The site on this DUF2218 domain-containing protein posed a problem of mixed chemistry. Its strands displayed acidic and basic side chains close together, while the adjoining loops offered prolines, aromatic rings and exposed backbone. An antibody Fv had to cover nonpolar surface there without stranding charged or hydrogen-bonding groups away from water.

Target sequence: MNPAQSDVATPHASRYLSQLLKHFAHKLPVEMEEGSGRIAFPAGVCSLAAEPDVLHMRVDAVDDAECGRLMNVVERHLVRFAFRETLSVDWRTAAWSTEP

Starting Fv: VH: EVQLVESGGGLVQPGGSLRLSCAASGFTSSHDYIHWVRQSPGKGLEWVARIKLGNGATRYADSVKGRFTISADTSKNTAYLQMNSLRAEDTAIYYCSRVLGLRYPNFEYWGQGTLVTVSS VL: DIQMTQSPILLSASVGDRVTITCRASQDIQVVLAWYQQRTNGSPRLLIYSASRLLSGVPSRFSGSRSGTDFTLTISSLQPEDIADYYCQQGLRFPLTFGAGTKVEIK

Co-folded model of the target and the binder:
Amino acid sequence: MNPAQSDVATPHASRYLSQLLKHFAHKLPVEMEEGSGRIAFPAGVCSLAAEPDVLHMRVDAVDDAECGRLMNVVERHLVRFAFRETLSVDWRTAAWSTEP
Amino acid sequence: EVQLVESGGGLVQPGGSLRLSCAASGFTSSHDYIHWVRQSPGKGLEWVARIKLGNGATRYADSVKGRFTISADTSKNTAYLQMNSLRAEDTAIYYCSRVLGLRYPNFEYWGQGTLVTVSS
Amino acid sequence: DIQMTQSPILLSASVGDRVTITCRASQDIQVVLAWYQQRTNGSPRLLIYSASRLLSGVPSRFSGSRSGTDFTLTISSLQPEDIADYYCQQGLRFPLTFGAGTKVEIK
Repeated sequence: MNPAQSDVATPHASRYLSQLLKHFAHKLPVEMEEGSGRIAFPAGVCSLAAEPDVLHMRVDAVDDAECGRLMNVVERHLVRFAFRETLSVDWRTAAWSTEP
Repeated sequence: EVQLVESGGGLVQPGGSLRLSCAASGFTSSHDYIHWVRQSPGKGLEWVARIKLGNGATRYADSVKGRFTISADTSKNTAYLQMNSLRAEDTAIYYCSRVLGLRYPNFEYWGQGTLVTVSS
Repeated sequence: DIQMTQSPILLSASVGDRVTITCRASQDIQVVLAWYQQRTNGSPRLLIYSASRLLSGVPSRFSGSRSGTDFTLTISSLQPEDIADYYCQQGLRFPLTFGAGTKVEIK
């Protein structure tokens, strides 16, 4: 999967978004906007958007192996921040262009 | 399929004003961005401005800040670039581009461009 | 601002040649680099995003690579339809910035 996307059902999407962006900003370039953000990793990128009941996560990387590593990194941090609930984090191949 | 059509270009004197339009033919998400990028023989491709459609958040290149205003009417799938206090160096083909949702700005969708000429 | 230095400005090559265009960022941009093709009288067309990822529908003779802040667009076997201007663009930080372009022509 590259790009890969996960739409995580949670009432705490905005909190997790902020936690993820702040955590990675210590070492990596991070763009923070209202309700969204992006993290530039050495071999890929992670894009995030929060809606009231869903956290949207997208990753892409230079190759499939690096994309898999990035999915695992982002998922593990998200699950760690979500210590008070059990999240269902399911990844799927993302369309490069999505028409609603 | 996403299509973009720029309009409103023309000949204008220095100090004049012009309003460009960028009409999108596809569905526009609140997470999408519209960018303006211009192209001139002297400066090549130059990013000008962008707007986030869902909340109206804007950013501008320093060369146009205070003179240009980007806006959008999401009910019409249209973005606008109001250009005031035009200078000769603003002469360019102006393109709009749509950047989808969760991406870093990769300009995947471009219109055909509209020519702005600022000359006496 | 992040300056994108692109070379060469003009590249003359024969059909079938391997063509290499380079782009250097003045600061670390990770992999947030795109390549565009622009044919005469056309709008820019996105070829490559994230330094090395080909957009769907782009011929496989195009490839992109990165070494630090140096980025390369390669056409493995130049075709007549590849005559165009090519631009790199960094997307990491505002203002978004482009290279000055490389004109590719057939000698």

All structures and binding effects described here were computed by a predictive model, and none was measured experimentally. Residues are numbered sequentially along each chain, not by an antibody scheme.

In the starting complex, heavy-chain R50 and R59 formed salt bridges with target E33 and E31, respectively. CDR-H3 lay across the strands, and CDR-L1 met the region around target P29 and A40. Each round was built on and compared with the running best, initially this design.

## Round 1

Heavy-chain H31Y + N55H + Y109T was predicted to bind more weakly than the starting design. Heavy-chain Y31 packed on target A49, E51 and H56, where histidine had only grazed E51, and heavy-chain H55 turned a marginal contact with target E34 into a hydrogen bond. Heavy-chain T109 lost a faint contact with target S97. These mostly added contacts did not explain the decline, and the substitutions were dropped.

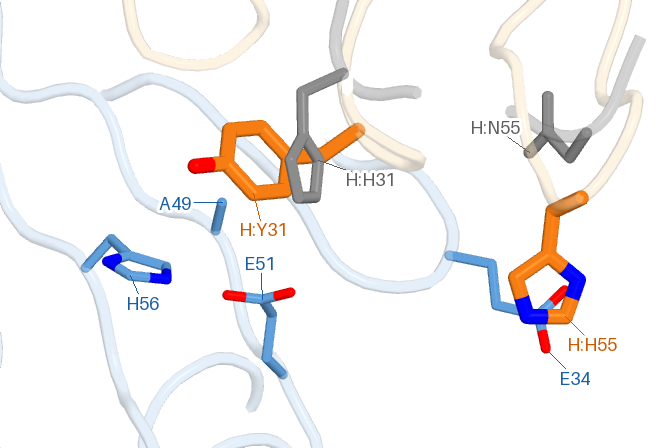
Heavy-chain H31Y + N55H beside target E34, A49, E51 and H56, with old side chains gray, new ones orange and target residues blue. In every panel, a dashed line is a polar contact in that particular model; some don't hold up in repeat predictions, and the text doesn't count them.

## Round 2

With heavy-chain L102E + light-chain S52D, predicted affinity was far lower. Heavy-chain L102 had made a backbone hydrogen bond to target S47 and rested against A49, H56 and R58, while light-chain S52 had only brushed target V62. The variant could not be placed reliably and was discarded. Burying a carboxylate in place of leucine was a plausible cost, although the two substitutions were not separated.

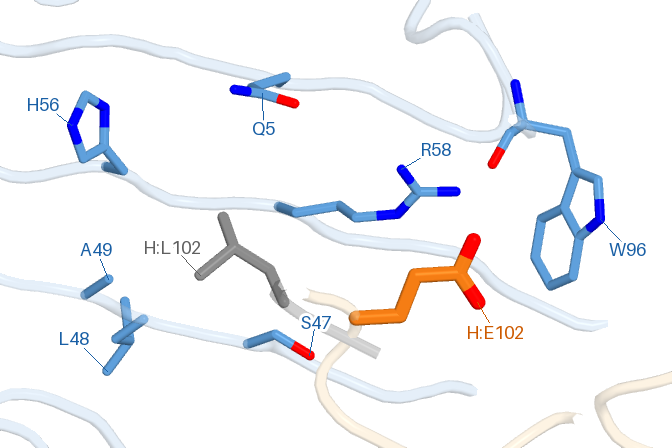
Heavy-chain L102E, superimposed on the earlier pose, with target Q5, S47, L48, A49, H56, R58 and W96.

## Round 3

Heavy-chain K52R + E108H was predicted to impair binding. Heavy-chain R52 hydrogen-bonded to the backbone of target E34, where lysine had just reached S36, but heavy-chain H108 lost the glutamate's hydrogen bond to target W96. That loss may have outweighed the gain. The starting design remained the running best.

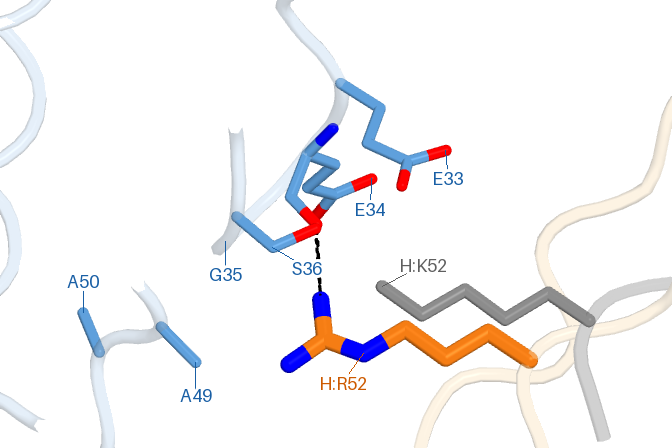
Heavy-chain K52R near target E33, E34, G35 and S36.

## Round 4

Heavy-chain R103L + light-chain Q30Y was predicted to bind more tightly and became the running best. Heavy-chain R103 had contacted target W96 and R58, holding its positive charge close to that of R58. Leucine made no steady contact here but removed the likely repulsion. Light-chain Y30 gave up glutamine's hydrogen bond to the backbone of target A40, kept the packing on P29, A40 and F41, and reached P42. Aromatic rings stack well against prolines, so either substitution could have contributed.

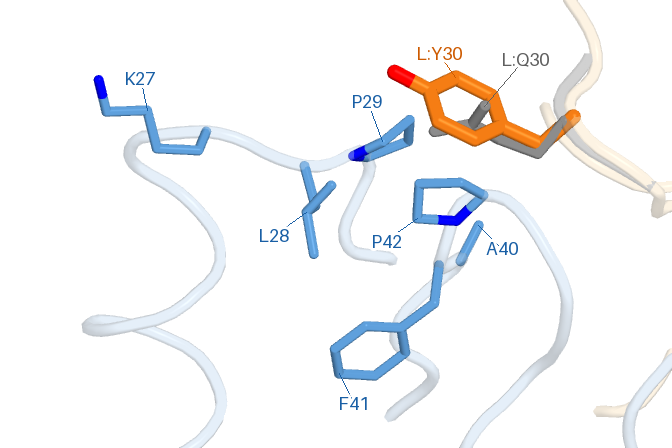
Light-chain Q30Y with target P29, A40, F41 and P42.

## Round 5

Heavy-chain Y33T was expected to be a weaker binder and was not kept. Tyrosine had hydrogen-bonded to target S36, whereas threonine had no stable partner. Heavy-chain K52 gained a salt bridge to target E33, but light-chain G91 and L92 lost their backbone hydrogen bonds to target R38. The ring's bulk may therefore have helped seat the wider interface.

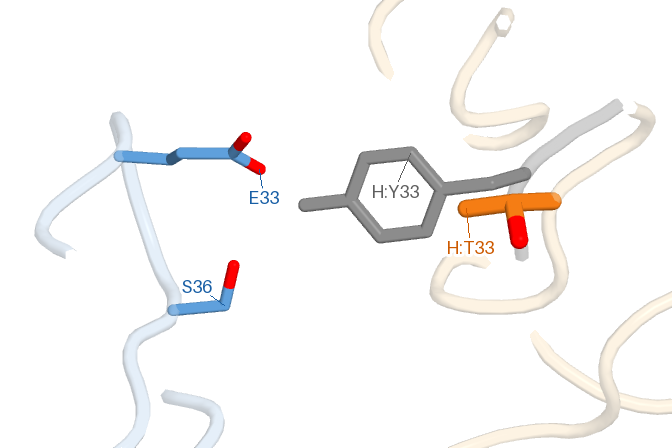
Heavy-chain Y33T beside target E33 and S36.

## Round 6

Predicted affinity was much lower for heavy-chain L102I + Y104F + light-chain Y30H, which was discarded. Previously, heavy-chain L102 had packed on target L48, H56 and R58, heavy-chain Y104 had hydrogen-bonded to target D60, and light-chain Y30 had spanned target P29 and P42. No dependable pose emerged for the variant, so the effects of altered branching, a missing hydroxyl and a smaller ring could not be distinguished.

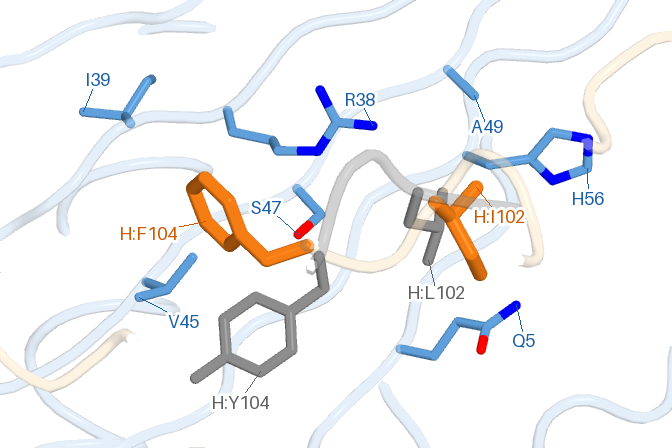
Heavy-chain L102I + Y104F with target R38, V45, S47, A49 and H56.

## Round 7

Light-chain L92M was predicted to bind more weakly, so leucine stayed. Methionine preserved the packing on target P29 and the backbone hydrogen bond to R38, and also reached A40. Nothing in these contacts accounted for the result, although ordering a more flexible side chain may have carried a cost.

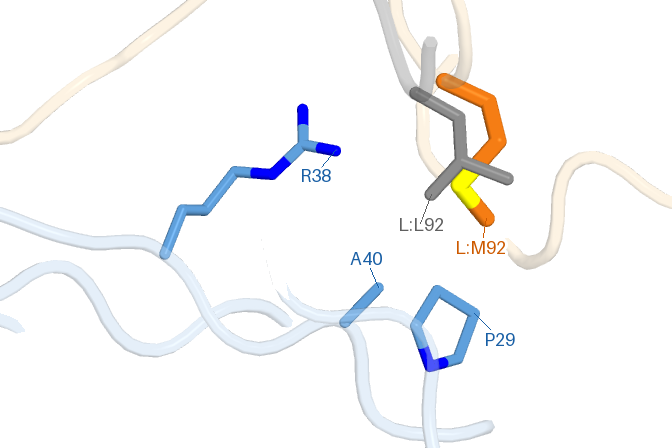
Light-chain L92M near target P29, R38 and A40.

## Round 8

Heavy-chain R50S + K52L was predicted to impair binding severely. Serine abolished the salt bridge from heavy-chain R50 to target E33, and leucine could not reproduce the hydrogen bonds from heavy-chain K52 to target S36 and the E34 backbone. New hydrogen bonds elsewhere, to target E33 and E51, apparently did not compensate for removing two positive charges beside an acidic stretch. Both basic residues were retained.

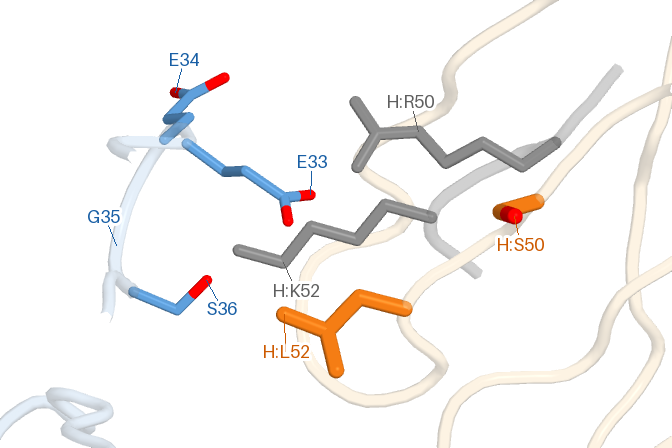
Heavy-chain R50S + K52L with target E33, E34, G35 and S36.

## Round 9

Light-chain S52N was predicted to improve binding and was carried forward. Serine had scarcely reached target V62, whereas asparagine packed against it and hydrogen-bonded to its backbone. The longer polar side chain probably bridged a small gap, enough to offset the lost contact between heavy-chain Y104 and target V45.

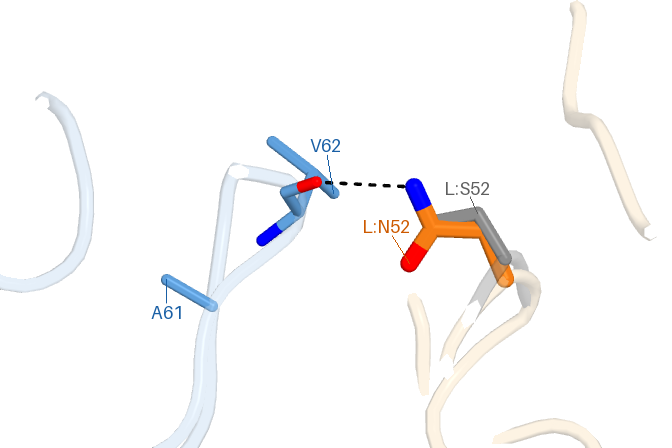
Light-chain S52N beside target A61 and V62.

## Round 10

Light-chain L55V left predicted affinity about the same and was not adopted. Both side chains packed on target W96, suggesting that either aliphatic residue sufficed. Nearby, light-chain Y49 replaced light-chain S50 as a hydrogen-bond partner of target D60.

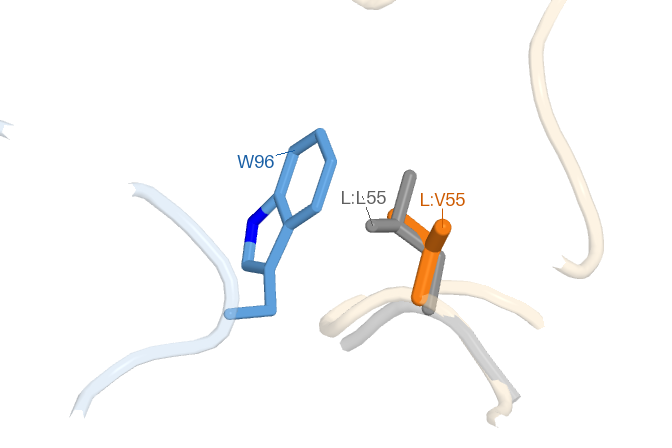
Light-chain L55V next to target W96.

## Round 11

Light-chain Y30P + L54I + F94Y was expected to be a much weaker binder and was set aside. Proline touched target A40 and G44 but abandoned tyrosine's contacts with P29, F41 and P42, and neighboring light-chain V31 lost target A43 and G44. Light-chain position 54 stayed out of contact, while light-chain Y94 packed more fully on target E31. Disruption of CDR-L1 seemed the likeliest cause.

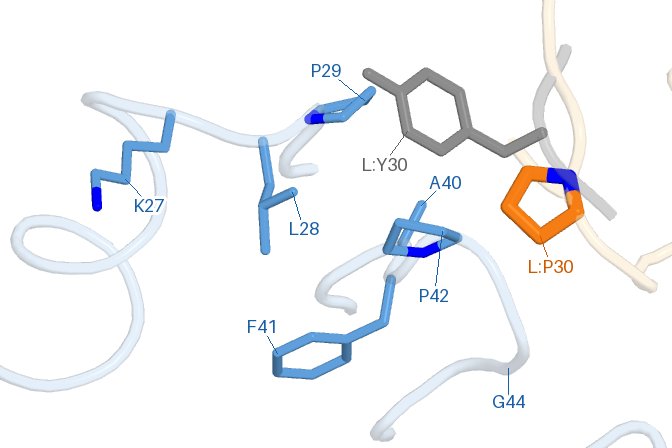
Light-chain Y30P with target P29, A40, F41, P42 and G44.

## Round 12

For light-chain L92Y, predicted affinity was far lower, and leucine again stayed. Like methionine, tyrosine kept the contacts with target P29 and R38 and added A40. However, hydrogen bonds disappeared between light-chain S50 and target D60, and between light-chain R66 and the target P42 backbone. Both replacements suggested that leucine's shape suited this spot better than a longer side chain.

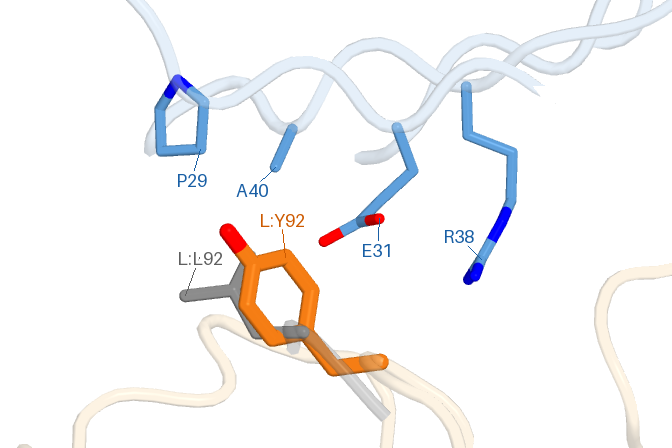
Light-chain L92Y near target P29, E31, R38 and A40.

## Round 13

Light-chain Y30L + R93S was predicted to bind much more weakly and was dropped. Leucine held target P29 and A40 but not F41 or P42, and light-chain R66 lost its hydrogen bond to the target P42 backbone. Light-chain R93 had only skimmed target P29 and E31, and serine still grazed E31. Reduced coverage was a likely cause, although losing a positive charge near target E31 may also have mattered.

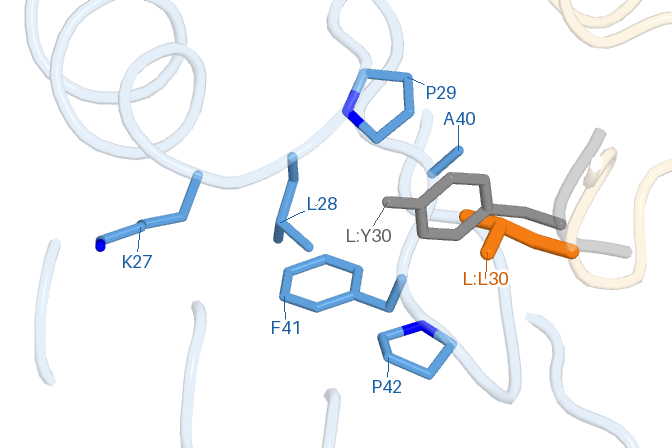
Light-chain Y30L beside target P29, A40, F41 and P42.

## Round 14

Light-chain R53H + L54I was predicted to bind about as tightly as the running best, which stood. Histidine traded arginine's contacts with target N2 for packing on P3, D60 and W96 and a hydrogen bond to the A61 backbone. Isoleucine lightly touched target W96. Losses elsewhere, including the packing of light-chain N52 on target V62, may have canceled these gains.

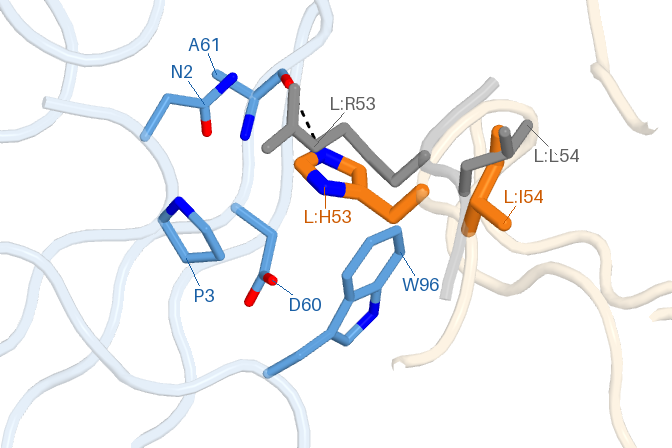
Light-chain R53H + L54I with target N2, P3, D60, A61 and W96.

## Round 15

Predicted affinity was essentially unchanged by heavy-chain H31Q, and histidine was kept. Glutamine maintained the packing on target A49 but not E51, while heavy-chain N106 gained a contact with target W96. The position appeared to tolerate another polar residue of similar size.

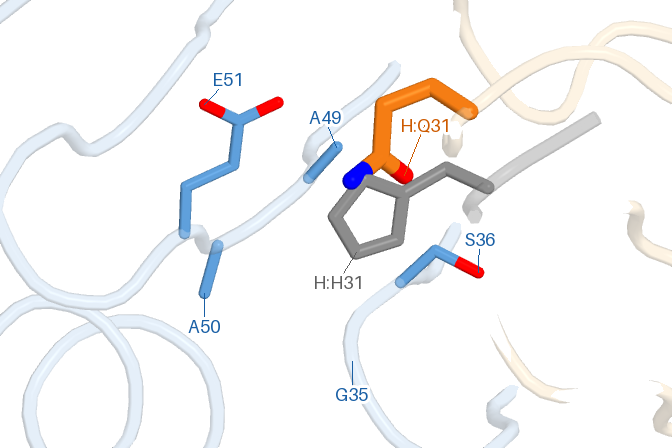
Heavy-chain H31Q near target A49, A50 and E51.

## Round 16

Heavy-chain Y109D + light-chain Y30I + L54A was predicted to impair binding greatly and was discarded. The pose shifted: light-chain I30 lay on target A40, A43 and G44, away from the prolines that tyrosine had covered, and light-chain V31 lost target A43 and G44. Heavy-chain D109 lacked tyrosine's hydrogen bond to target S97, while light-chain position 54 had no stable contact before or after. Removing either tyrosine could have unseated the Fv.

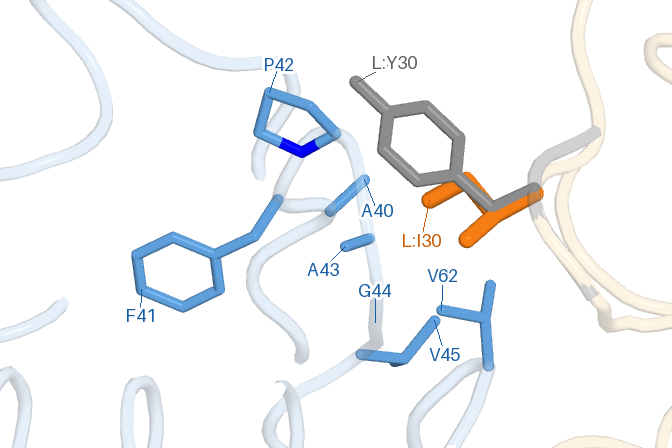
Light-chain Y30I, with the previous binder superimposed on the new pose, beside target A40, F41, P42, A43 and G44.

## Round 17

With heavy-chain Y33F + Y104W + light-chain S56E, predicted affinity was higher, and all three were kept. Heavy-chain Y104 had by then packed only on target E31, whereas tryptophan also covered G37 and R38 and hydrogen-bonded to the G37 backbone. An indole offers both a broad face and a hydrogen-bond donor, which plausibly suited a strand left open by glycine. Light-chain E56 packed on target W96, which serine had hardly reached. Heavy-chain F33 lost the hydrogen bond to target S36 but, unlike threonine in round 5, preserved the ring. No single substitution could be credited.

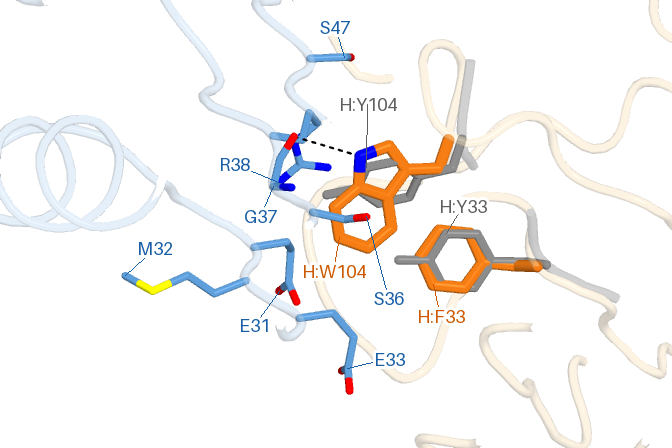
Heavy-chain Y33F + Y104W with target E31, E33, S36, G37 and R38.

## The resulting design

The round 17 variant was the best overall and was predicted to bind far more tightly than the starting Fv, with a confidently modeled interface. It carried heavy-chain Y33F + R103L + Y104W and light-chain Q30Y + S52N + S56E.

Final Fv: VH: EVQLVESGGGLVQPGGSLRLSCAASGFTSSHDFIHWVRQSPGKGLEWVARIKLGNGATRYADSVKGRFTISADTSKNTAYLQMNSLRAEDTAIYYCSRVLGLLWPNFEYWGQGTLVTVSS VL: DIQMTQSPILLSASVGDRVTITCRASQDIYVVLAWYQQRTNGSPRLLIYSANRLLEGVPSRFSGSRSGTDFTLTISSLQPEDIADYYCQQGLRFPLTFGAGTKVEIK

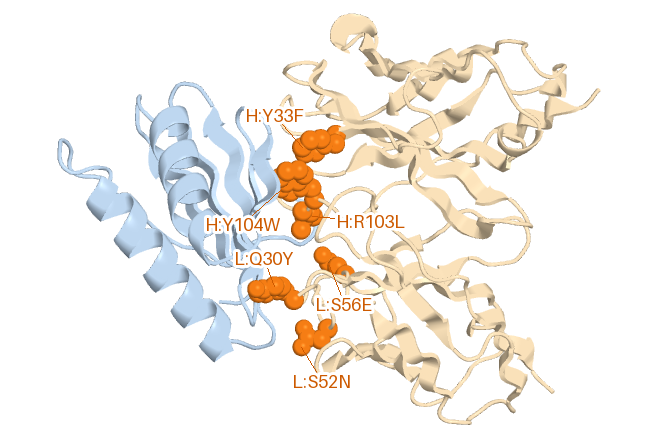
The whole final complex, with the target pale blue, the binder pale orange and side chains that differ from the start as orange spheres.

## What the predictions favored

On the heavy chain, the predictions favored basic residues at positions 50, 52 and 59, facing the target's acidic stretch from E31 to E34. They also favored heavy-chain L102 against target S47, L48, H56 and R58, an uncharged heavy-chain residue 103 beside target R58, and heavy-chain W104 over target G37 and R38. An aromatic ring appeared useful at heavy-chain position 33.

On the light chain, they favored tyrosine at position 30 to span target P29, A40, F41 and P42, asparagine at 52 to reach the target V62 backbone, and leucine at 92 against target P29. Of these preferences, only those at heavy-chain 33 and light-chain 52 and 92 were tested by single substitutions. The rest were inferred from combined changes or, for heavy-chain R59, from contacts alone.

The predictions argued against stripping positive charge from CDR-H2, putting a charged or beta-branched residue at heavy-chain 102, shrinking light-chain Y30 or lengthening light-chain L92. Extra local contacts alone were a poor guide to predicted affinity, especially when hydrogen bonds were lost elsewhere.